The starting design is a 94-residue minibinder modelled against a polymer-forming cytoskeletal protein.

Starting binder: SRAILEAVIRRFREPLEELKKKVKARAEVSEENGLVKTVIIVHPDPKRKGPPPRIRMVIRDNGRILVQFVLQPGDEMEAVLKPSPGLTLTLEVI

Target: MAIFNKGGISPTSSSSSETTVISSGARIEGKFYFASMLHVDGELSGIIHSESIVVIGKNGNLKGELQADKIVVNGCFEGQLEANSLEILAGGVVNGDISTQKISIENGGRFNGTSKIKEDTIKLIENNNEE

Predicted starting complex, target first:
């Protein structure tokens, strides 16, 4: 199976000693900044900012405020979510408010709440008017 | 039980105190509502030369990894766990 296969293999492809693991039975709360991929299979809550991919695994439960480049939900999310891309896999549940440029929901995925299209703020800034 | 909780708290204290000798951090363990609460806040250290420190935290229950986390300056973590006789904590600056 390729590493991009949904639900079959963790998206990590290198050293496991630096991979984040939050297993069933662990409850973590805090304020986090992640530069690389985050995979959650336990309970994580608080304010989570990532520059990369966040994967909420089948047994994962993430609550609070989440910002990332891409978010893949195979477990449960509750709260406010902002991303460029959101993918809800079969069995995944998102409850709350989302702001994304792109959303994909597989058959069997569920979203309950409000959604809006994230505007491209970078393009607005980079369209320099002469001044 | 209370005895298990107190044993886990005592066991977690040593690696947290050792961490504070190596990096600028607040690192504590306490009881909260019968649960084991671990707090780690990693502070930036402008006196430190070279790349910012990275701390690999691993919490195991009877050898099984419950939590593995790489912390860096600016990270704030609170972990809450049911006490278990097999809970262990390791912290390694990498």
């Amino acid at each position: 199976m390729a590493i991009f296969n949904k639900g079959g293999i963790s998206p990590t492809s290198s050293s496991s000693s630096e991979t984040t693991v939050i297993s069933s039975g662990a409850r973590i709360e805090g304020k986090f900044y992640f530069a690389s991929m985050l995979h959650v299979d336990g309970e994580l809550s608080g304010i989570i900012h990532s520059e990369s991919i966040v994967v909420i695994g089948k047994n994962g439960n993430l609550k609070g405020e989440l910002q990332a480049d891409k978010i893949v939900v195979n477990g449960c999310f509750e709260g406010q979510l902002e991303a460029n891309s959101l993918e809800i896999l079969a069995g995944g549940v998102v409850n709350g408010d989302i702001s994304t440029q792109k959303i994909s929901i597989e058959n069997g995925g569920r979203f309950n709440g409000t959604s809006k299209i994230k505007e491209d703020t970078i393009k607005l800034i980079e369209n320099n008017n002469e001044e | 039980s209370r005895a298990i909780l107190e044993a886990v708290i005592r066991r977690f204290r040593e690696p947290l105190e050792e961490l504070k000798k190596k990096v600028k951090a607040r690192a504590e363990v306490s009881e909260e509502n019968g649960l084991v609460k671990t707090v780690i806040i990693v502070h930036p250290d402008p006196k430190r030369k070279g790349p910012p420190p990275r701390i690999r935290m691993v919490i195991r229950d009877n050898g099984r990894i419950l939590v593995q986390f790489v912390l860096q300056p600016g990270d704030e973590m609170e972990a809450v766990l049911k006490p278990s006789p097999g809970l262990t904590l390791t912290l390694e600056v990498i």

Two binder strands pair with the target through backbone hydrogen bonds. Strand 4 runs beside target V21 and S23, and strand 5 beside target R27, E29 and K31. Binder V67, F69 and M77 cover a largely hydrophobic surface formed by target T20, I22, I28, F32 and F34, while binder R54, R56 and Q68 meet the polar stretch from target S16 to T19.

Each step ranks a variant against the working design, the best sequence up to that point. All structures and outcomes here are computed predictions, not measurements, and real binding may differ.

## Step 1: R54K

Q: R54, in a binder loop, forms a salt bridge with target E18. What does the mutation R54K do?

A: It is predicted to weaken binding greatly, and R54 stays. The variant cannot be placed reliably on the target. Lysine keeps the positive charge, so arginine's reach and its broad hydrogen-bonding tip probably matter too.

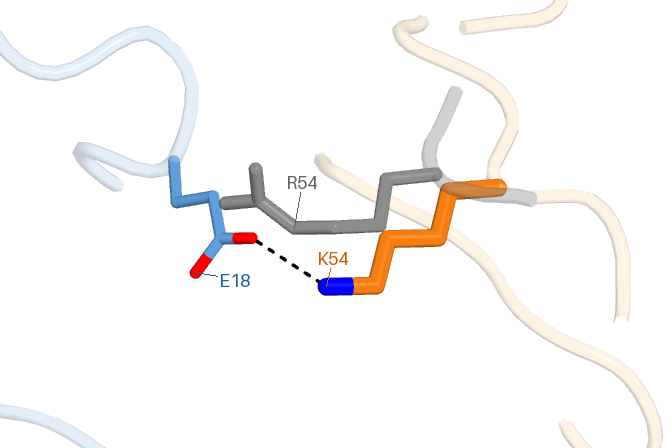
R54K beside target E18, with the old side chain in gray, the new one in orange and the target in blue. Only one of the repeated predictions is pictured each time, with dashes for its possible hydrogen bonds; a bond that most other predictions lack is treated as absent in the text.

## Step 2: F69N

Q: Binder F69, on strand 4, rests against target T20, I22, F32 and F34. How does F69N fare?

A: Predicted binding is much weaker, with no dependable bound arrangement, so F69 is retained. A short polar amide likely leaves this greasy patch poorly covered and is costly to bury.

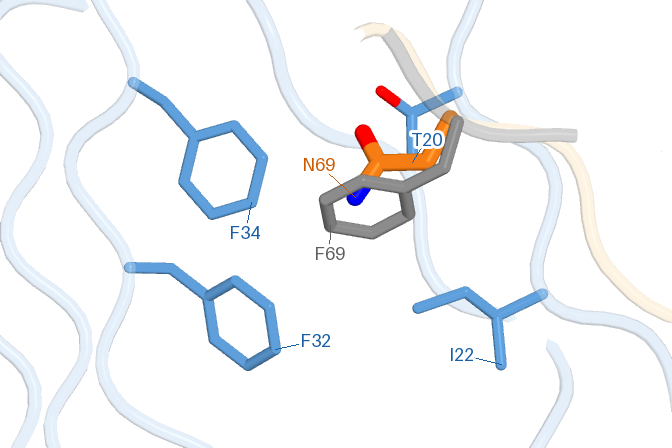
F69N with target T20, I22, F32 and F34.

## Step 3: R56T

Q: R56, on binder strand 3, lies against S17 in a short target helix. What follows from R56T?

A: Predicted affinity is far lower, and the mutation is dropped. How the variant would sit is uncertain. Threonine may be unable to replace the long, charged side chain that arginine offers this polar region.

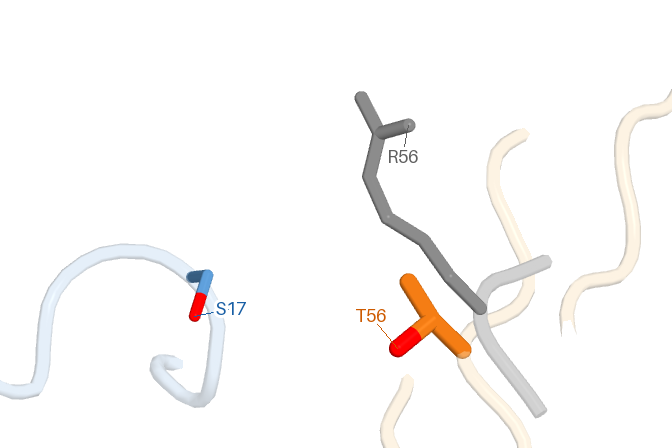
R56T next to target S17.

## Step 4: D75L

Q: Binder D75, on strand 5, only grazes target K31, F32 and Y33. What is expected of D75L?

A: Predicted binding is far weaker, so the working design keeps D75. No convincing complex emerges to explain the loss. A nonpolar residue seems a reasonable neighbour for two aromatic rings, but leucine's branched shape may fit badly here.

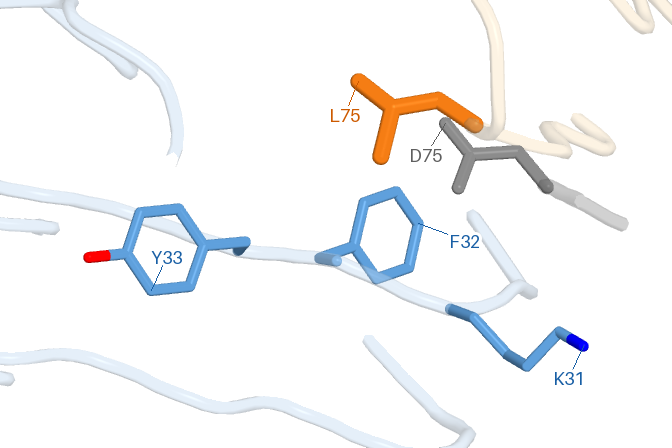
D75L with target K31, F32 and Y33.

## Step 5: L81M

Q: L81, on binder strand 5, contacts target A26. How does L81M compare?

A: This mutation is predicted to weaken binding and is set aside. The binder's placement becomes uncertain. Leucine's compact hydrophobic end may sit against the small alanine better than a flexible chain does.

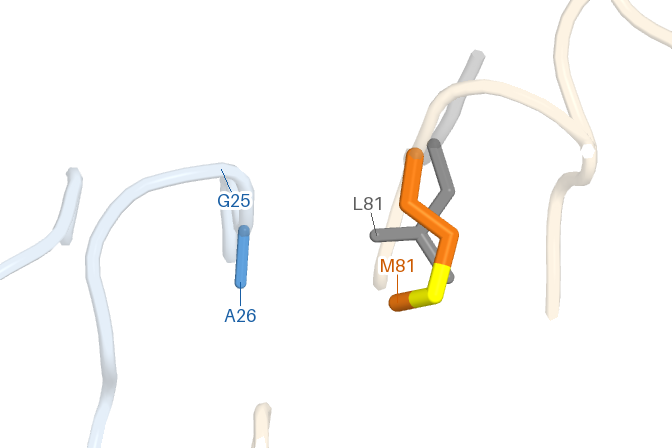
L81M near target G25 and A26.

## Step 6: A79L

Q: Binder A79, on strand 5, makes only faint contact with target R27 and I28. What happens with A79L?

A: Predicted affinity is about the same, and A79 stays. The leucine reaches target I28 and F32, and the binder shifts. Binder L66 and V67 gain contact with target A26 and I22 respectively, and binder V70 gains a backbone hydrogen bond to target T20. However, binder I65 and Q68 lose their packing against target V21, and binder E76 loses its backbone bond with target K31. The gains and losses appear to cancel.

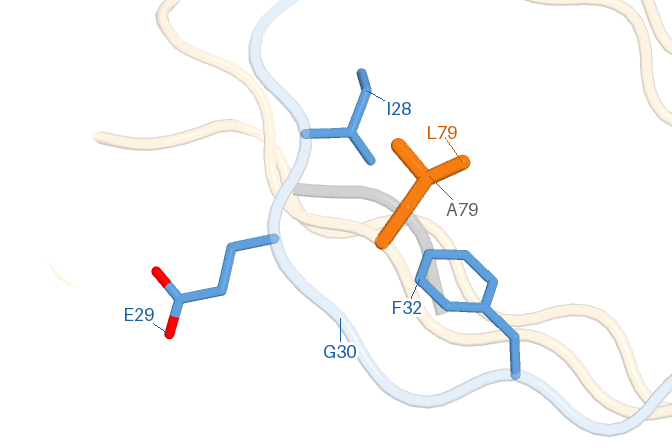
A79L with target I28, E29, G30 and F32.

## Step 7: R56M

Q: Binder R56 leans on target S17. What is the effect of R56M?

A: Predicted binding is much weaker, and arginine is kept. The variant has no well-defined position on the target. Since long methionine and short threonine both lose, length alone seems insufficient, and arginine's charge near target E18 may be important.

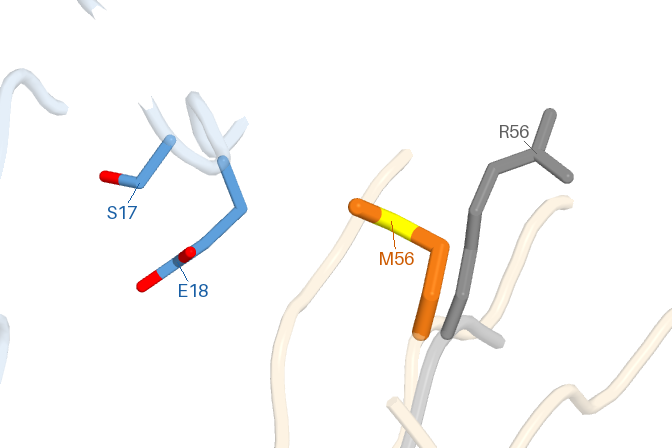
R56M beside target S17 and E18.

## Step 8: Q68D

Q: Q68, on binder strand 4, hydrogen-bonds to the backbone of target S16 and T19. It also touches target V21 and pairs with its backbone. What does Q68D do?

A: It is predicted to weaken binding sharply and is not carried forward. No trustworthy bound structure results. Aspartate is shorter and its side chain cannot donate hydrogen bonds, so it probably loses the links to target S16 and T19 while adding negative charge near target E18.

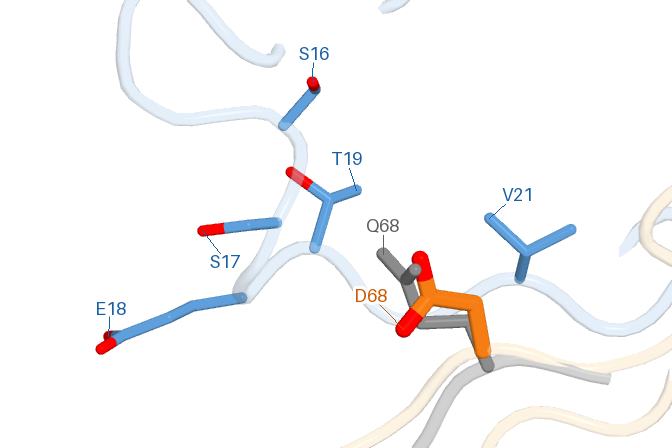
Q68D with target S16, S17, E18, T19 and V21.

## Step 9: D75M

Q: Binder D75 still scarcely reaches target K31, F32 and Y33. How does D75M fare?

A: Predicted affinity is far higher, and D75M enters the working design. Methionine settles against target F32 and Y33. Given the loss with leucine, hydrophobicity alone is an unlikely explanation. A slender, flexible chain probably adapts to these rings where a branched one cannot.

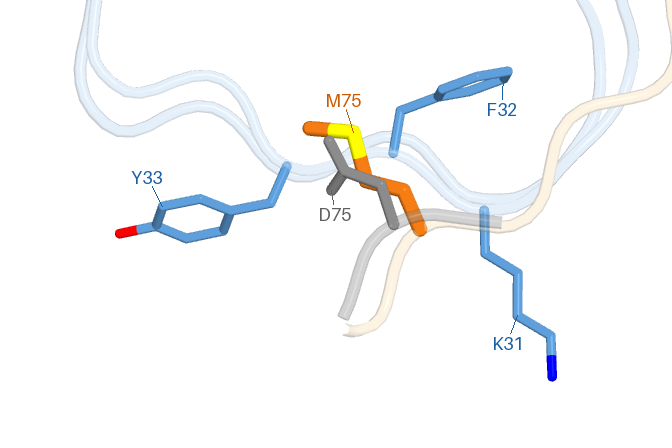
D75M with target K31, F32 and Y33.

## Step 10: E78F

Q: E78, on binder strand 5, pairs with the backbone of target E29, bringing two negative charges close together. What follows from E78F?

A: Predicted binding is essentially unchanged, so E78 remains. Phenylalanine keeps the backbone bond and lies along target E29, and binder Q68 gains contact with target S17. The charge repulsion may cost little, perhaps because water screens it.

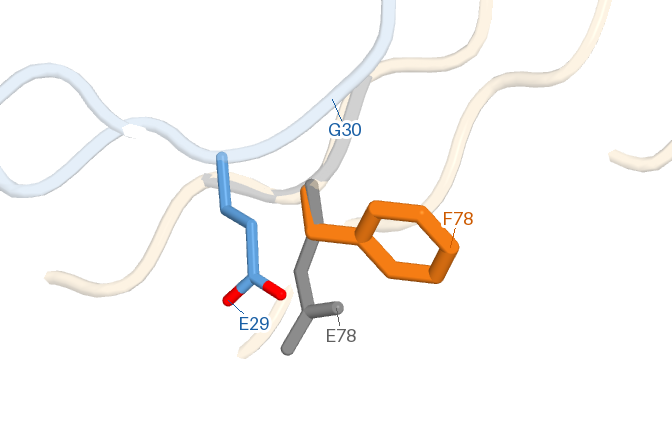
E78F beside target E29 and G30.

## Step 11: V80Y

Q: Binder V80, on strand 5, touches target R27 and shares a backbone hydrogen bond with it. What is expected of V80Y?

A: The mutation is predicted to strengthen binding, making the working design D75M/V80Y. Tyrosine keeps both interactions and also reaches target E29. Binder L66 gains packing with target S23 and A26, while binder I65 and Q68 lose theirs with target V21. Q68 also trades a hydrogen bond to target S17 for a packing contact. The broad ring likely helps by covering the long side chains of target R27 and E29, though the changes along strand 4 may contribute.

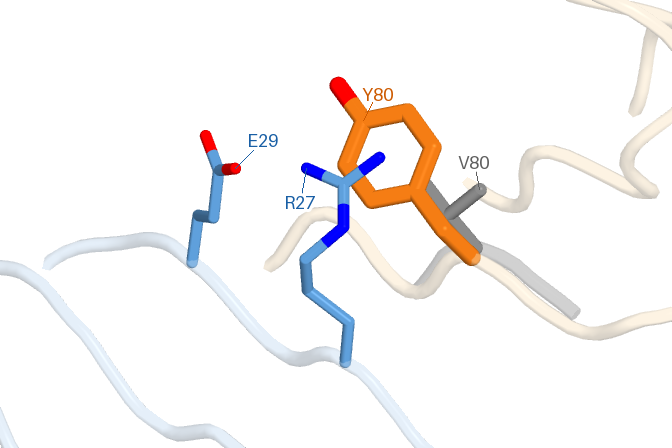
V80Y with target R27 and E29.

## Step 12: E78T

Q: Binder E78 remains backbone-bonded to the similarly charged target E29. How does E78T compare?

A: Predicted affinity holds about level, and the mutation is not adopted. Threonine preserves the backbone bond and removes the charge, and binder F69 gains contact with target I28. With three quite different residues performing alike, this position seems to work mainly through its backbone.

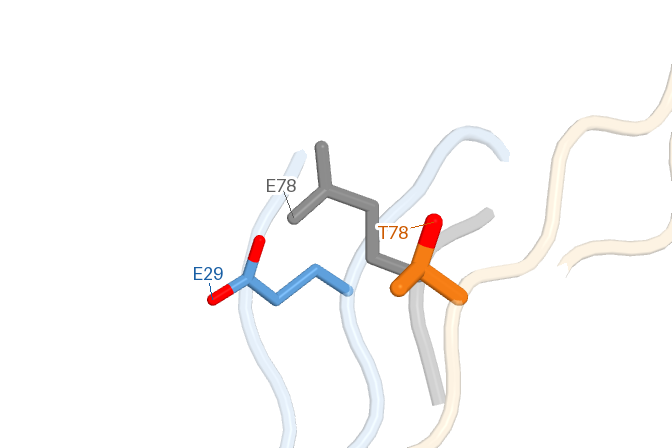
E78T next to target E29.

## Step 13: I65Q

Q: In the working design, I65 on strand 4 just brushes target S23. What does I65Q do?

A: Predicted binding is weaker, so I65 stays. Q65 makes a backbone hydrogen bond to target S23 and binder F69 reaches target I28, but binder L66 loses its packing against target S23 and A26. Isoleucine favors a strand conformation and may help by holding its neighbour in place.

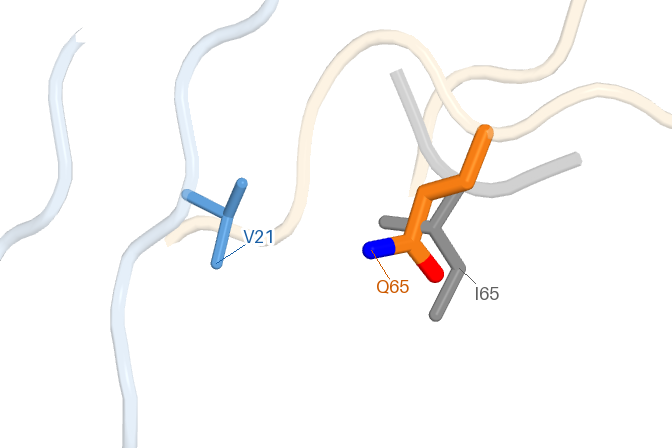
I65Q shown with target V21.

## Step 14: L81E

Q: Binder L81 sits against target A26. What happens with L81E?

A: Predicted affinity is much lower, and leucine is retained. The variant has no clear bound position. A carboxylate is probably a poor partner for alanine's methyl group, consistent with this loss being larger than the one for nonpolar methionine.

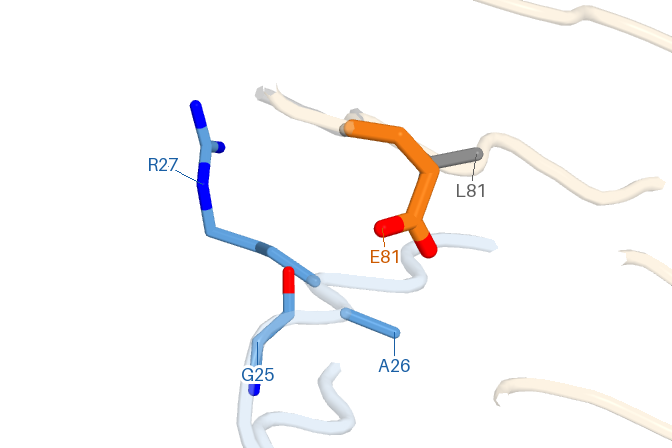
L81E with target G25, A26 and R27.

## Step 15: R54N

Q: Binder R54 still makes its salt bridge with target E18. How does R54N fare?

A: It is predicted to weaken binding, and R54 is kept. Asparagine makes no lasting contact with the target. Binder R56 now touches target E18 but loses a hydrogen bond to the backbone of target S17. Binder Q68 loses its bond to target S16 and its contact with target S17. Arginine thus appears to anchor this polar region, although the contacts do not explain why lysine costs more in the starting design than asparagine does here.

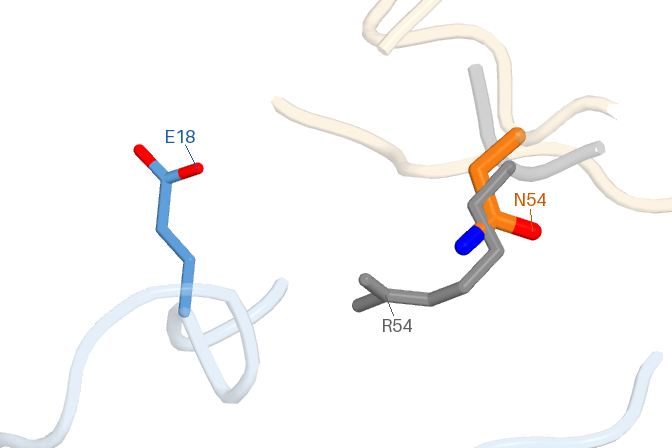
R54N beside target E18.

## Step 16: F69M

Q: Binder F69 covers target T20, I22, F32 and F34. What is the effect of F69M?

A: Predicted binding is stronger, and F69M joins the working design. Methionine keeps contact with target T20, F32 and F34, though not I22. Binder M77 gains contact with target I28, while binder Q68 loses contact with target S17. Unlike asparagine, methionine keeps the site nonpolar, and its flexibility may let neighbouring side chains fit more closely.

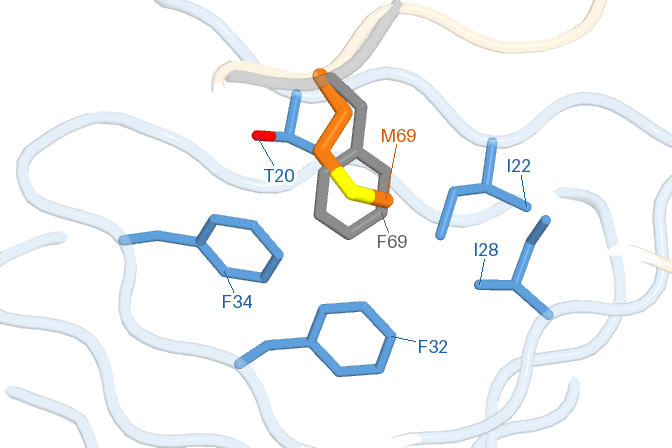
F69M with target T20, I22, I28, F32 and F34.

## What this target wants

The best design overall is F69M/D75M/V80Y. Its predicted binding is far stronger than that of the start, and its interface is modelled with confidence.

Final binder: SRAILEAVIRRFREPLEELKKKVKARAEVSEENGLVKTVIIVHPDPKRKGPPPRIRMVIRDNGRILVQMVLQPGMEMEAYLKPSPGLTLTLEVI

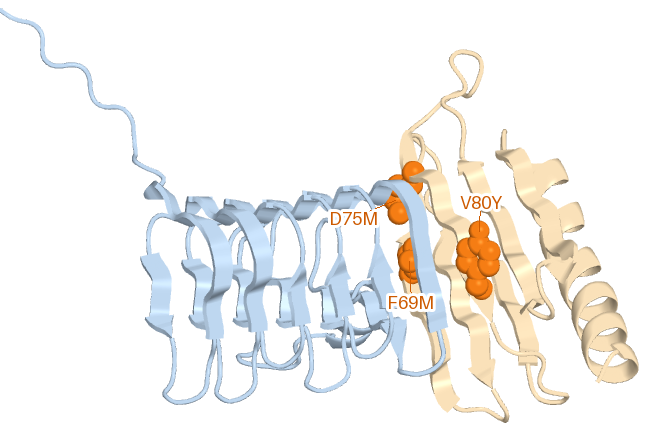
The whole final complex, with the target in pale blue, the binder in pale orange and the side chains of F69M/D75M/V80Y as orange spheres.

The predictions favor a binder whose strands 4 and 5 pair with the target backbone through positions 66, 68, 76, 78 and 80, with nonpolar side chains at 67, 69, 75 and 77 covering the surface around target I28, F32 and F34. Among the residues tried, flexible methionine does best at binder 69 and 75. Tyrosine is preferred at 80, across target R27 and E29, as are leucine at 81, against target A26, and isoleucine at 65. Near target S16 to T19, the predictions favor keeping binder R54, R56 and Q68, all long polar side chains that can donate hydrogen bonds.

They disfavor replacing either arginine, even with lysine at 54. Other binder residues to avoid are asparagine at 69, leucine at 75, glutamine at 65, methionine at 81, and an acid at 68 or 81. Removing the charge at 78 or enlarging 79 to leucine makes little predicted difference, so an added contact does not by itself mean a better design.